# Reviewing minibinder mutations against a Lokiarchaeota proteasome assembly chaperone 3

The target is proteasome assembly chaperone 3 from a Candidatus Lokiarchaeota archaeon, and the sequence used may cover just one domain. Its binding site is a largely hydrophobic face of strands, bordered by loops. The binder is a helical, 70-residue miniprotein that meets this face mainly with its first two helices.

Target sequence: MKEIITKIFEFEDFSIFLKLFQLHKSHLLLLSDKEDMGIGEVTLSSPTTIEGLKANSSTYNLFGMHHNTLNSIIAKRAAHLCQTPVLTLVFLAHQIEDQEVIKTIVNFLNQVMKKDPKNK

Starting binder: SNAADVKALRSILKNAREIAEANKGKKLSKKLKQNIRMIINFFKQEIPGVDDKELKKLMKQIVSTLEGML

Modelled complex:
Amino acid sequence: MKEIITKIFEFEDFSIFLKLFQLHKSHLLLLSDKEDMGIGEVTLSSPTTIEGLKANSSTYNLFGMHHNTLNSIIAKRAAHLCQTPVLTLVFLAHQIEDQEVIKTIVNFLNQVMKKDPKNK
Amino acid sequence: SNAADVKALRSILKNAREIAEANKGKKLSKKLKQNIRMIINFFKQEIPGVDDKELKKLMKQIVSTLEGML
């Protein structure tokens, strides 16, 4: 198990902590507005092996956490970029504006994981 | 590197224990059971590839805690 990404997103009223761990066959993605990570909501996503098909995901709320398309979008994007199953754990205490936060996180993941042999 | 990994799994284990306690004595829905099994299977598939004994122990404890809910 190896931490391969750690990022703090600073917003006006809160911060988002993101960590990505590489496992042997999969990845573990943690996302929280607290430094102490938790389960909150759980999403398991898988990339498709068939070109042109969308990544699959299953989102489950274990703690009655509130939300929202954020979990599904981030988990599917992570599975696509990692090309492995991703278990995504989201623990949010703040009410978060989905569009701005999602866009910021997705853009970051695209930048750090889309880095191929130079100029891709 | 090991310290961050251990901290992450300890936080997950703490939350798994909280989930188990919150659902103690409750009959779980079929959908909820299926989702718990998916998390269990995710960790079970990873455990053999983990060399660090503390990380492997923590993953096993997460699995055992969630299995106790089924």

However plausible they seem, all structures and binding effects here are computed, not measured. Each mutant is made from the best design so far, called the parent sequence, and compared with it.

## 1. E18Q

Binder Glu18, in helix 1, has no steady contact with the target. The model suggests that E18Q leaves affinity about where it was. Gln18 only grazes target Phe63, so this position is probably too peripheral for its charge to matter much. The mutation is not kept.

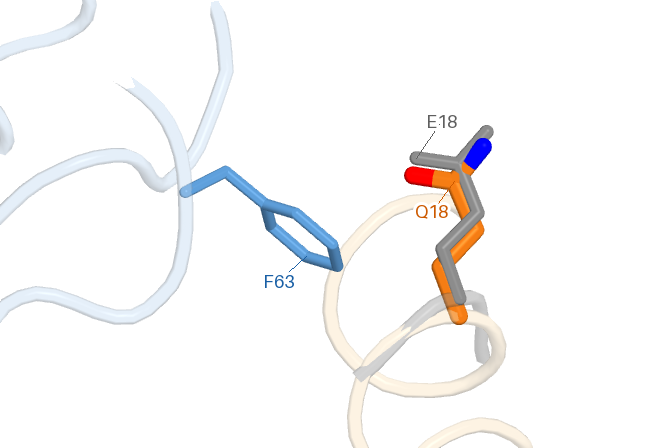
E18Q near target Phe63, with the old side chain in gray, the new one in orange and the target in blue. The close-ups each come from a single predicted structure, whose polar contacts are dashed; some don't hold up in repeat predictions, and the text doesn't count them.

## 2. K31Q

Binder Lys31, in helix 2, also makes no consistent target contact. Carrying K31Q, the modelled complex appears more stable than the parent's, and the mutation is carried forward. Gln31 has no steady partner either, although binder Ser11 now packs against target Met37. The contacts do not clearly explain the gain, which may be indirect.

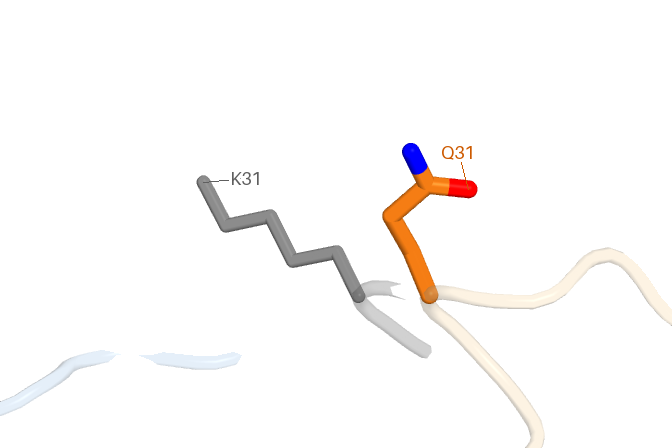
K31Q, with no target residue close enough to be drawn.

## 3. I12F

Binder Ile12 projects from helix 1 onto target Leu30, Ile39 and Leu89. If I12F is tested, it is predicted to come out far behind the parent sequence. The mutant cannot be placed on the target with confidence. Phenylalanine is hydrophobic too, but its broad, rigid ring probably does not fit among these aliphatic side chains. Ile12 stays.

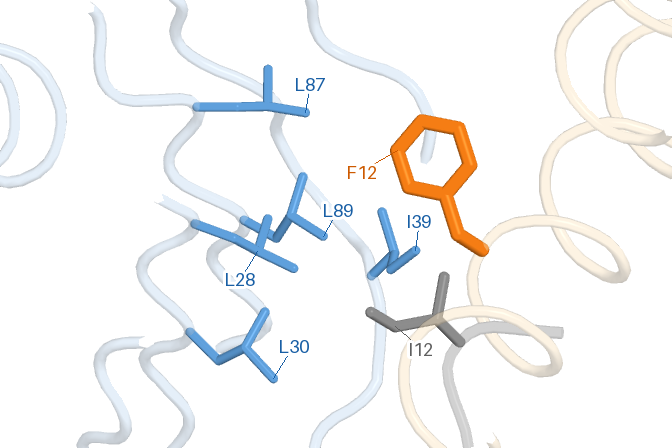
I12F with target Leu28, Leu30, Ile39, Leu87 and Leu89.

## 4. A4S

Binder Ala4, near the start of helix 1, lightly touches target Glu3 and Phe21. The model suggests that A4S leaves affinity essentially unchanged. The new hydroxyl can form hydrogen bonds, and Ser4 does so with target Glu3 and Lys19. At the interface's edge, these may merely replace bonds to water. The parent sequence stands.

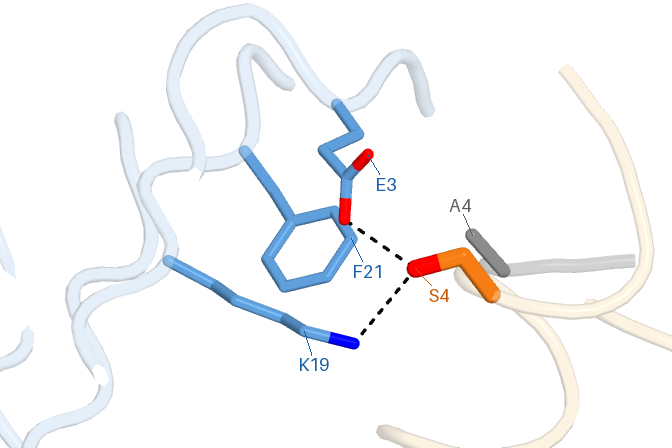
A4S with target Glu3, Lys19 and Phe21.

## 5. E46M

Binder Glu46, in helix 2, packs against target Leu23 and Lys25. It hydrogen-bonds to the loop backbone at His24, Lys25 and Ser26, and to the Ser26 side chain. Carrying E46M, the complex is predicted to be much less stable than the parent's, and the mutation is dropped. No reliable binding pose emerges. Methionine has similar reach but lacks the carboxylate, which likely anchors the helix by accepting hydrogen bonds from this loop.

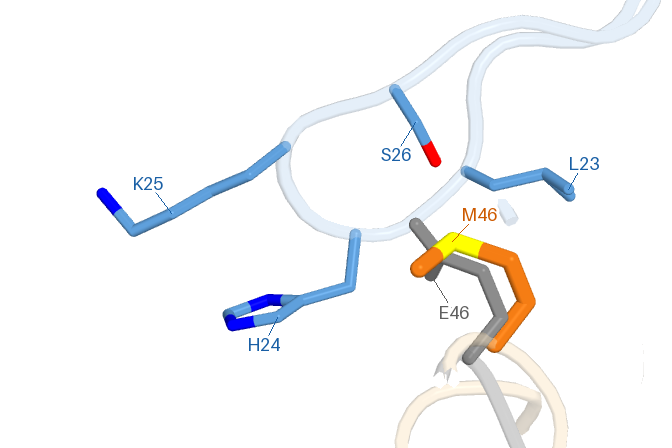
E46M with target Leu23, His24, Lys25 and Ser26.

## 6. F43N and E46M

Binder Phe43, in helix 2, rests against target Leu87, while Glu46 grips the His24 loop. If F43N and E46M are tested together, they are expected to fall far behind the parent sequence. Again the pose is uncertain. E46M has this effect alone, so the mutant says little about Asn43 except that it offers no rescue. Neither is kept.

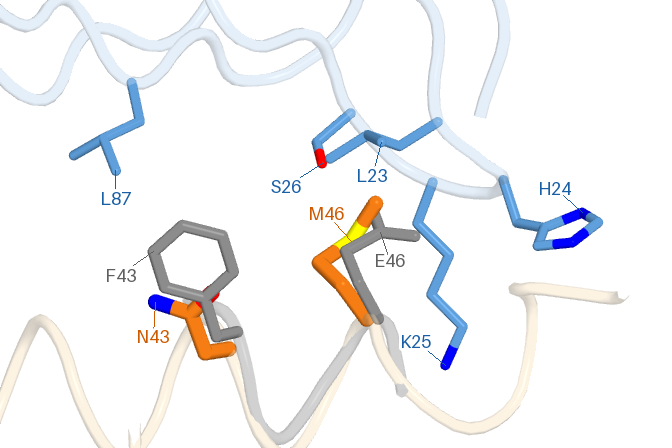
E46M and F43N laid onto the earlier design's pose, with target Leu23, His24, Lys25, Ser26 and Leu87.

## 7. E46W and G49S

This mutant replaces the binder's loop-binding Glu46 along with Gly49, further along helix 2, which just brushes target His24. The model suggests that the pair leaves affinity far lower than before, and both are discarded. It finds no convincing pose. Tryptophan is bulky and cannot accept hydrogen bonds as a carboxylate does, making it the likelier cause, though G49S is not tested separately.

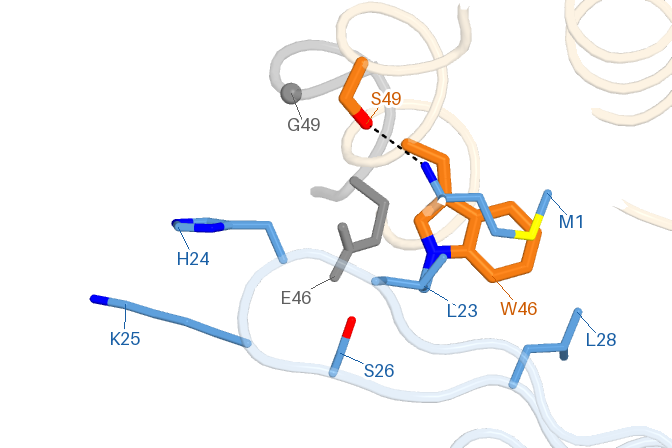
E46W and G49S with target Met1, Leu23, His24, Lys25, Ser26 and Leu28.

## 8. D5E

Binder Asp5, in helix 1, packs on target Met1 and Phe21 and hydrogen-bonds to the Glu3 backbone. Carrying D5E, the modelled complex appears more stable than the parent's, so this mutant becomes the parent sequence. Glu5 keeps those interactions and also reaches target Lys2. Elsewhere, binder Ala4 settles against target Glu3, and binder Met38 against target Val42. The extra methylene probably improves packing while still letting the carboxylate meet the backbone.

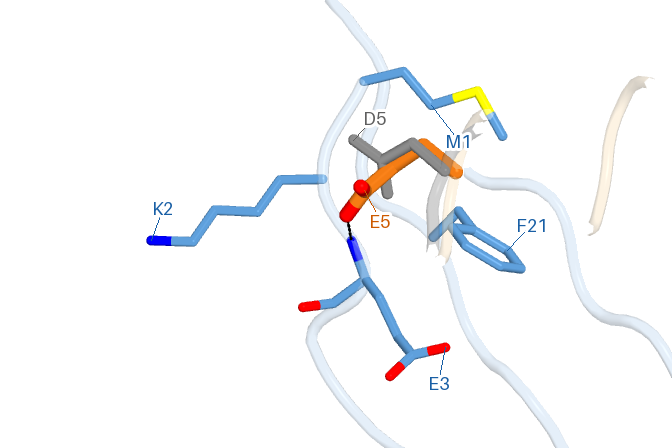
D5E with target Met1, Lys2, Glu3 and Phe21.

## 9. E5Q and N15L

Binder Glu5 holds the target's N-terminal segment, while Asn15, also in helix 1, packs on target Gly38 and Ile39 and hydrogen-bonds to the latter's backbone. If E5Q and N15L are tested together, they are predicted to finish far behind the parent sequence.

Gln5 still touches target Met1 and Phe21, but loses Lys2 and bonds to the backbone of Met1 instead of Glu3. Leu15 retains only the packing on target Ile39. Binder Ile12 also shifts from target Leu30 to Leu28. Disturbing backbone hydrogen bonds at both places may unseat helix 1, but the blame cannot be divided. Both mutations are dropped.

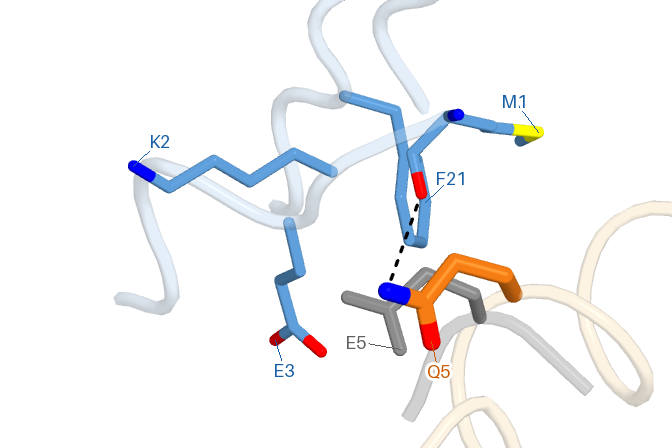
E5Q with target Met1, Lys2, Glu3 and Phe21.

## 10. E5G and F43Y

Binder Glu5 lies against target Met1, Lys2 and Phe21 and bonds to Glu3, whereas Phe43 only skims target Leu87 in this parent. The model suggests that E5G with F43Y leaves affinity much lower than before, so neither is kept. Tyr43 packs on Leu87, but Gly5 loses the hydrogen bond and scarcely reaches Met1 and Phe21. Binder Met38 also leaves target Val42 and Leu44. Glycine removes a side chain and tends to destabilize helices, a plausible cause, although Tyr43 may contribute.

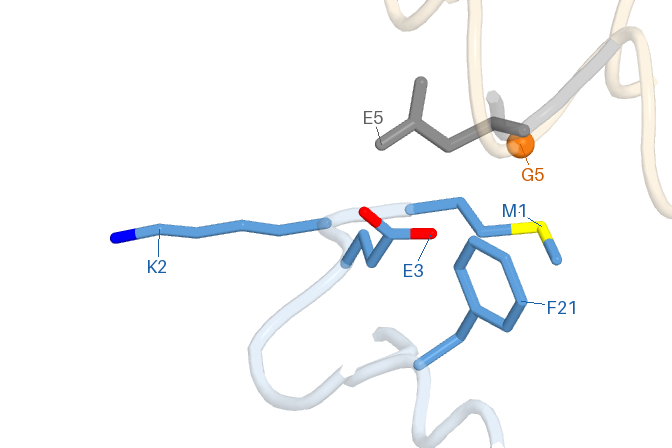
E5G with target Met1, Lys2, Glu3 and Phe21.

## 11. N35A and G49Y

In binder helix 2, Asn35 packs on target Tyr60 and Gly49 sits at the fringe of target His24. Carrying N35A and G49Y, the complex is predicted to be more stable than the parent's, and both go forward. Ala35 touches target Leu62 as well as Tyr60, and Tyr49 lies against target His24 and Lys25, while binder Ser11 loses its packing on target Met37. A small nonpolar residue may suit the hydrophobic patch, and the ring adds cover over the loop. Either could account for the gain.

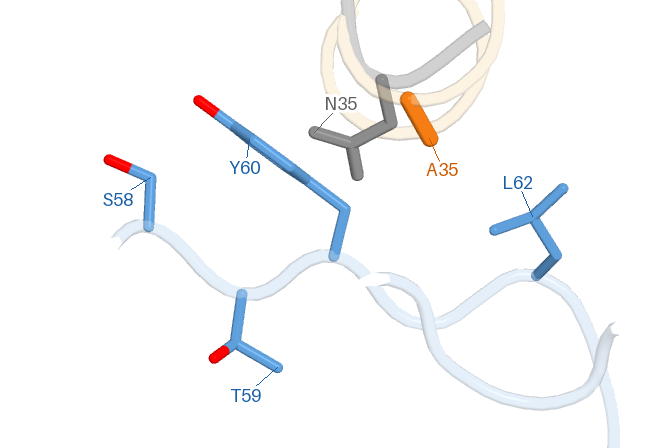
N35A with target Ser58, Thr59, Tyr60 and Leu62.

## 12. E46T and Y49N

Binder Glu46 hydrogen-bonds to the target's His24 loop, and Tyr49 packs on His24 and Lys25. If E46T and Y49N are tested together, they are expected to come out behind the parent sequence. Thr46 touches only target Leu23, with no hydrogen bonds to the loop, and Asn49 only His24. Threonine is uncharged and probably too short to stand in for glutamate, though this mutant alone cannot separate the mutations. The parent sequence is retained.

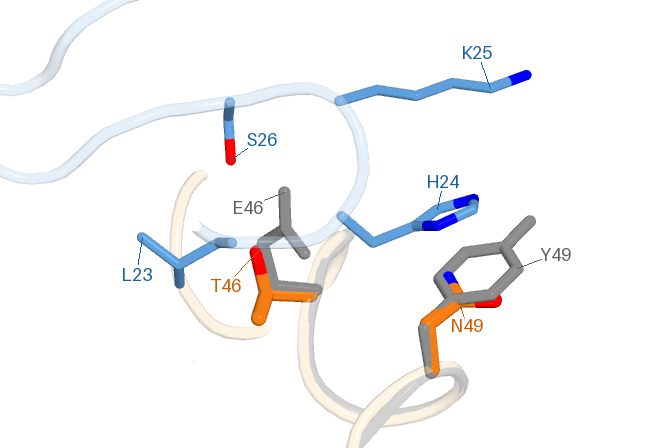
E46T and Y49N with target Leu23, His24, Lys25 and Ser26.

## 13. E5Y

Binder Glu5 bonds to the target's Glu3 backbone and packs on Met1, Lys2 and Phe21. The model suggests that E5Y leaves affinity far lower than before, and it is rejected. Tyr5 finds plenty of partners, packing on target Met1, Ile4 and Phe21 and bonding to the backbone of Lys2 and Gln22. However, the Glu3 bond disappears, and binder Leu9 and Met59 both lose target Met1. The ring seems to gain its contacts by disrupting its neighbours' fit.

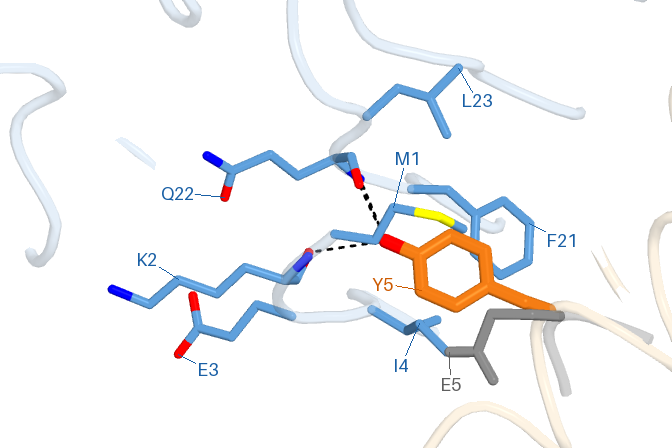
E5Y with target Met1, Lys2, Glu3, Ile4, Phe21, Gln22 and Leu23.

## 14. Q34A

Binder Gln34, in helix 2, both packs on target Tyr60 and hydrogen-bonds to it. Carrying Q34A, the modelled complex appears about as stable as the parent's. Ala34 preserves the packing without the bond, suggesting that the bond adds little or that alanine's helix preference offsets its loss. Gln34 remains.

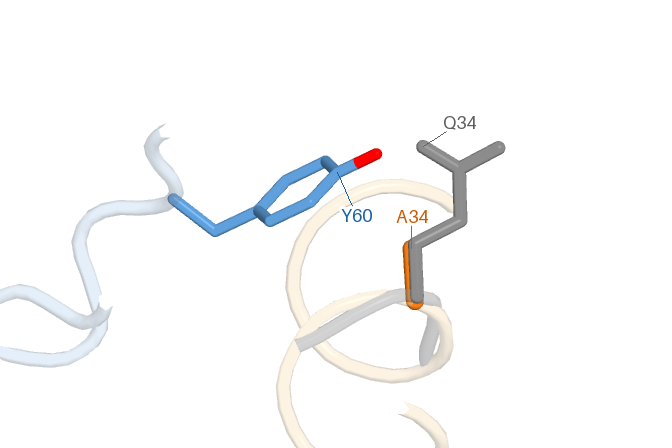
Q34A with target Tyr60.

## 15. N15S and M38I

Binder Asn15 packs on target Gly38 and Ile39 and bonds to the latter's backbone, while Met38, in helix 2, spans target Val42, Leu44 and Tyr60. If N15S and M38I are tested together, they are predicted to come out ahead of the parent sequence, and both are adopted. Ser15 reproduces asparagine's interactions with a smaller side chain. Ile38 keeps Leu44 and Tyr60 but gives up Val42. With no new partners to explain the gain, less flexible side chains may be the reason, and neither mutation can be credited alone.

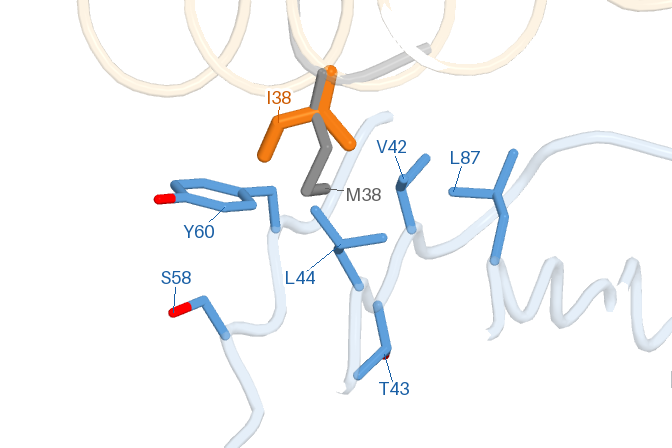
M38I with target Val42, Thr43, Leu44, Ser58, Tyr60 and Leu87.

## 16. I39V and Y49N

Binder Ile39, in helix 2, packs on Val42 and Ile39 of the target. Binder Tyr49 covers target His24 and Lys25 and here also hydrogen-bonds to Lys25. The model suggests that I39V with Y49N leaves affinity about where it was, so the parent sequence stands.

Val39 retains only target Val42, and Asn49 packs on His24 and bonds to it through its own backbone. Binder Glu46 loses its packing on target Lys25 and its bonds to the Lys25 and Ser26 backbone, but keeps the rest. Both positions seem to tolerate smaller residues, which points toward E46T as the main liability in mutant 12.

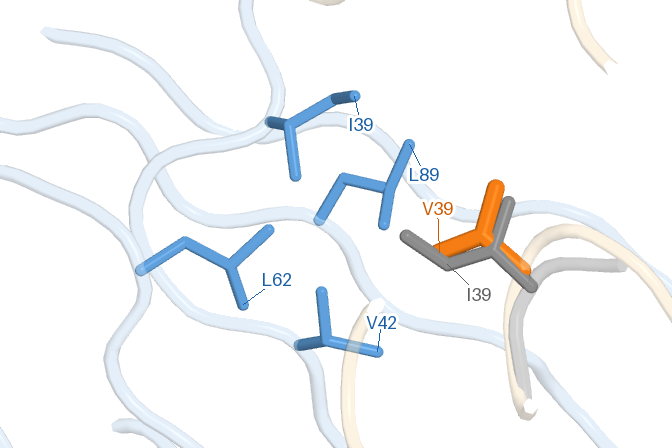
I39V with target Ile39, Val42, Leu62 and Leu89.

## The best design

Mutant 15 is the overall best, carrying D5E, N15S, K31Q, N35A, M38I and G49Y. It is predicted to bind far better than the starting design, with a confidently modelled interface.

Final binder: SNAAEVKALRSILKSAREIAEANKGKKLSKQLKQAIRIIINFFKQEIPYVDDKELKKLMKQIVSTLEGML

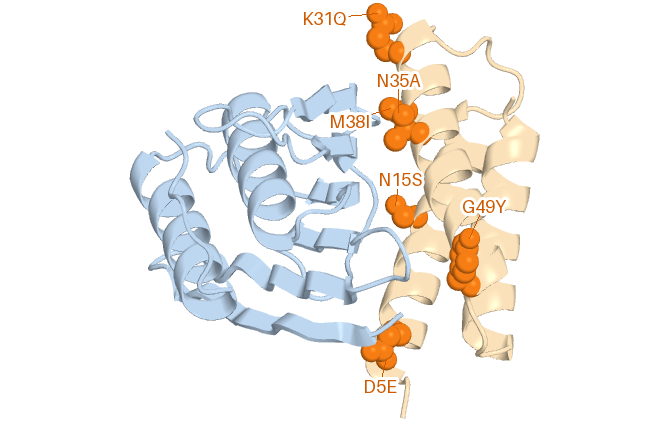
The whole final complex, with the target in pale blue, the binder in pale orange and side chains that differ from the start as orange spheres.

## What this target wants

The predictions favor a hydrophobic centre flanked by hydrogen bonds to the target's backbone. Binder position 46 is best left as glutamate, facing the loop from target His24 to Ser26. Position 5 also favors glutamate, bonding to target Glu3 and packing near Met1. A small polar residue at position 15, serine or asparagine, can bond to the backbone of target Ile39.

In the centre, the models favor isoleucine at binder position 12, against target Leu30, Ile39 and Leu89. Binder Ala35 and Ile38 suit the patch around target Tyr60, although each arrives with another mutation. Binder Ile19 and Phe42 pack extensively but are never varied. Tyr49 covers the His24 loop yet appears replaceable, and positions 4, 18 and 34 seem indifferent to the modest changes tried. The preference for Gln31 remains unexplained.

The predictions argue against large rings at binder positions 5 and 12, and against giving up the carboxylate at 46. Glutamine or glycine at 5 and leucine at 15 are suspect, though seen only in double mutants. Extra contacts alone are a poor guide, especially when they displace existing ones.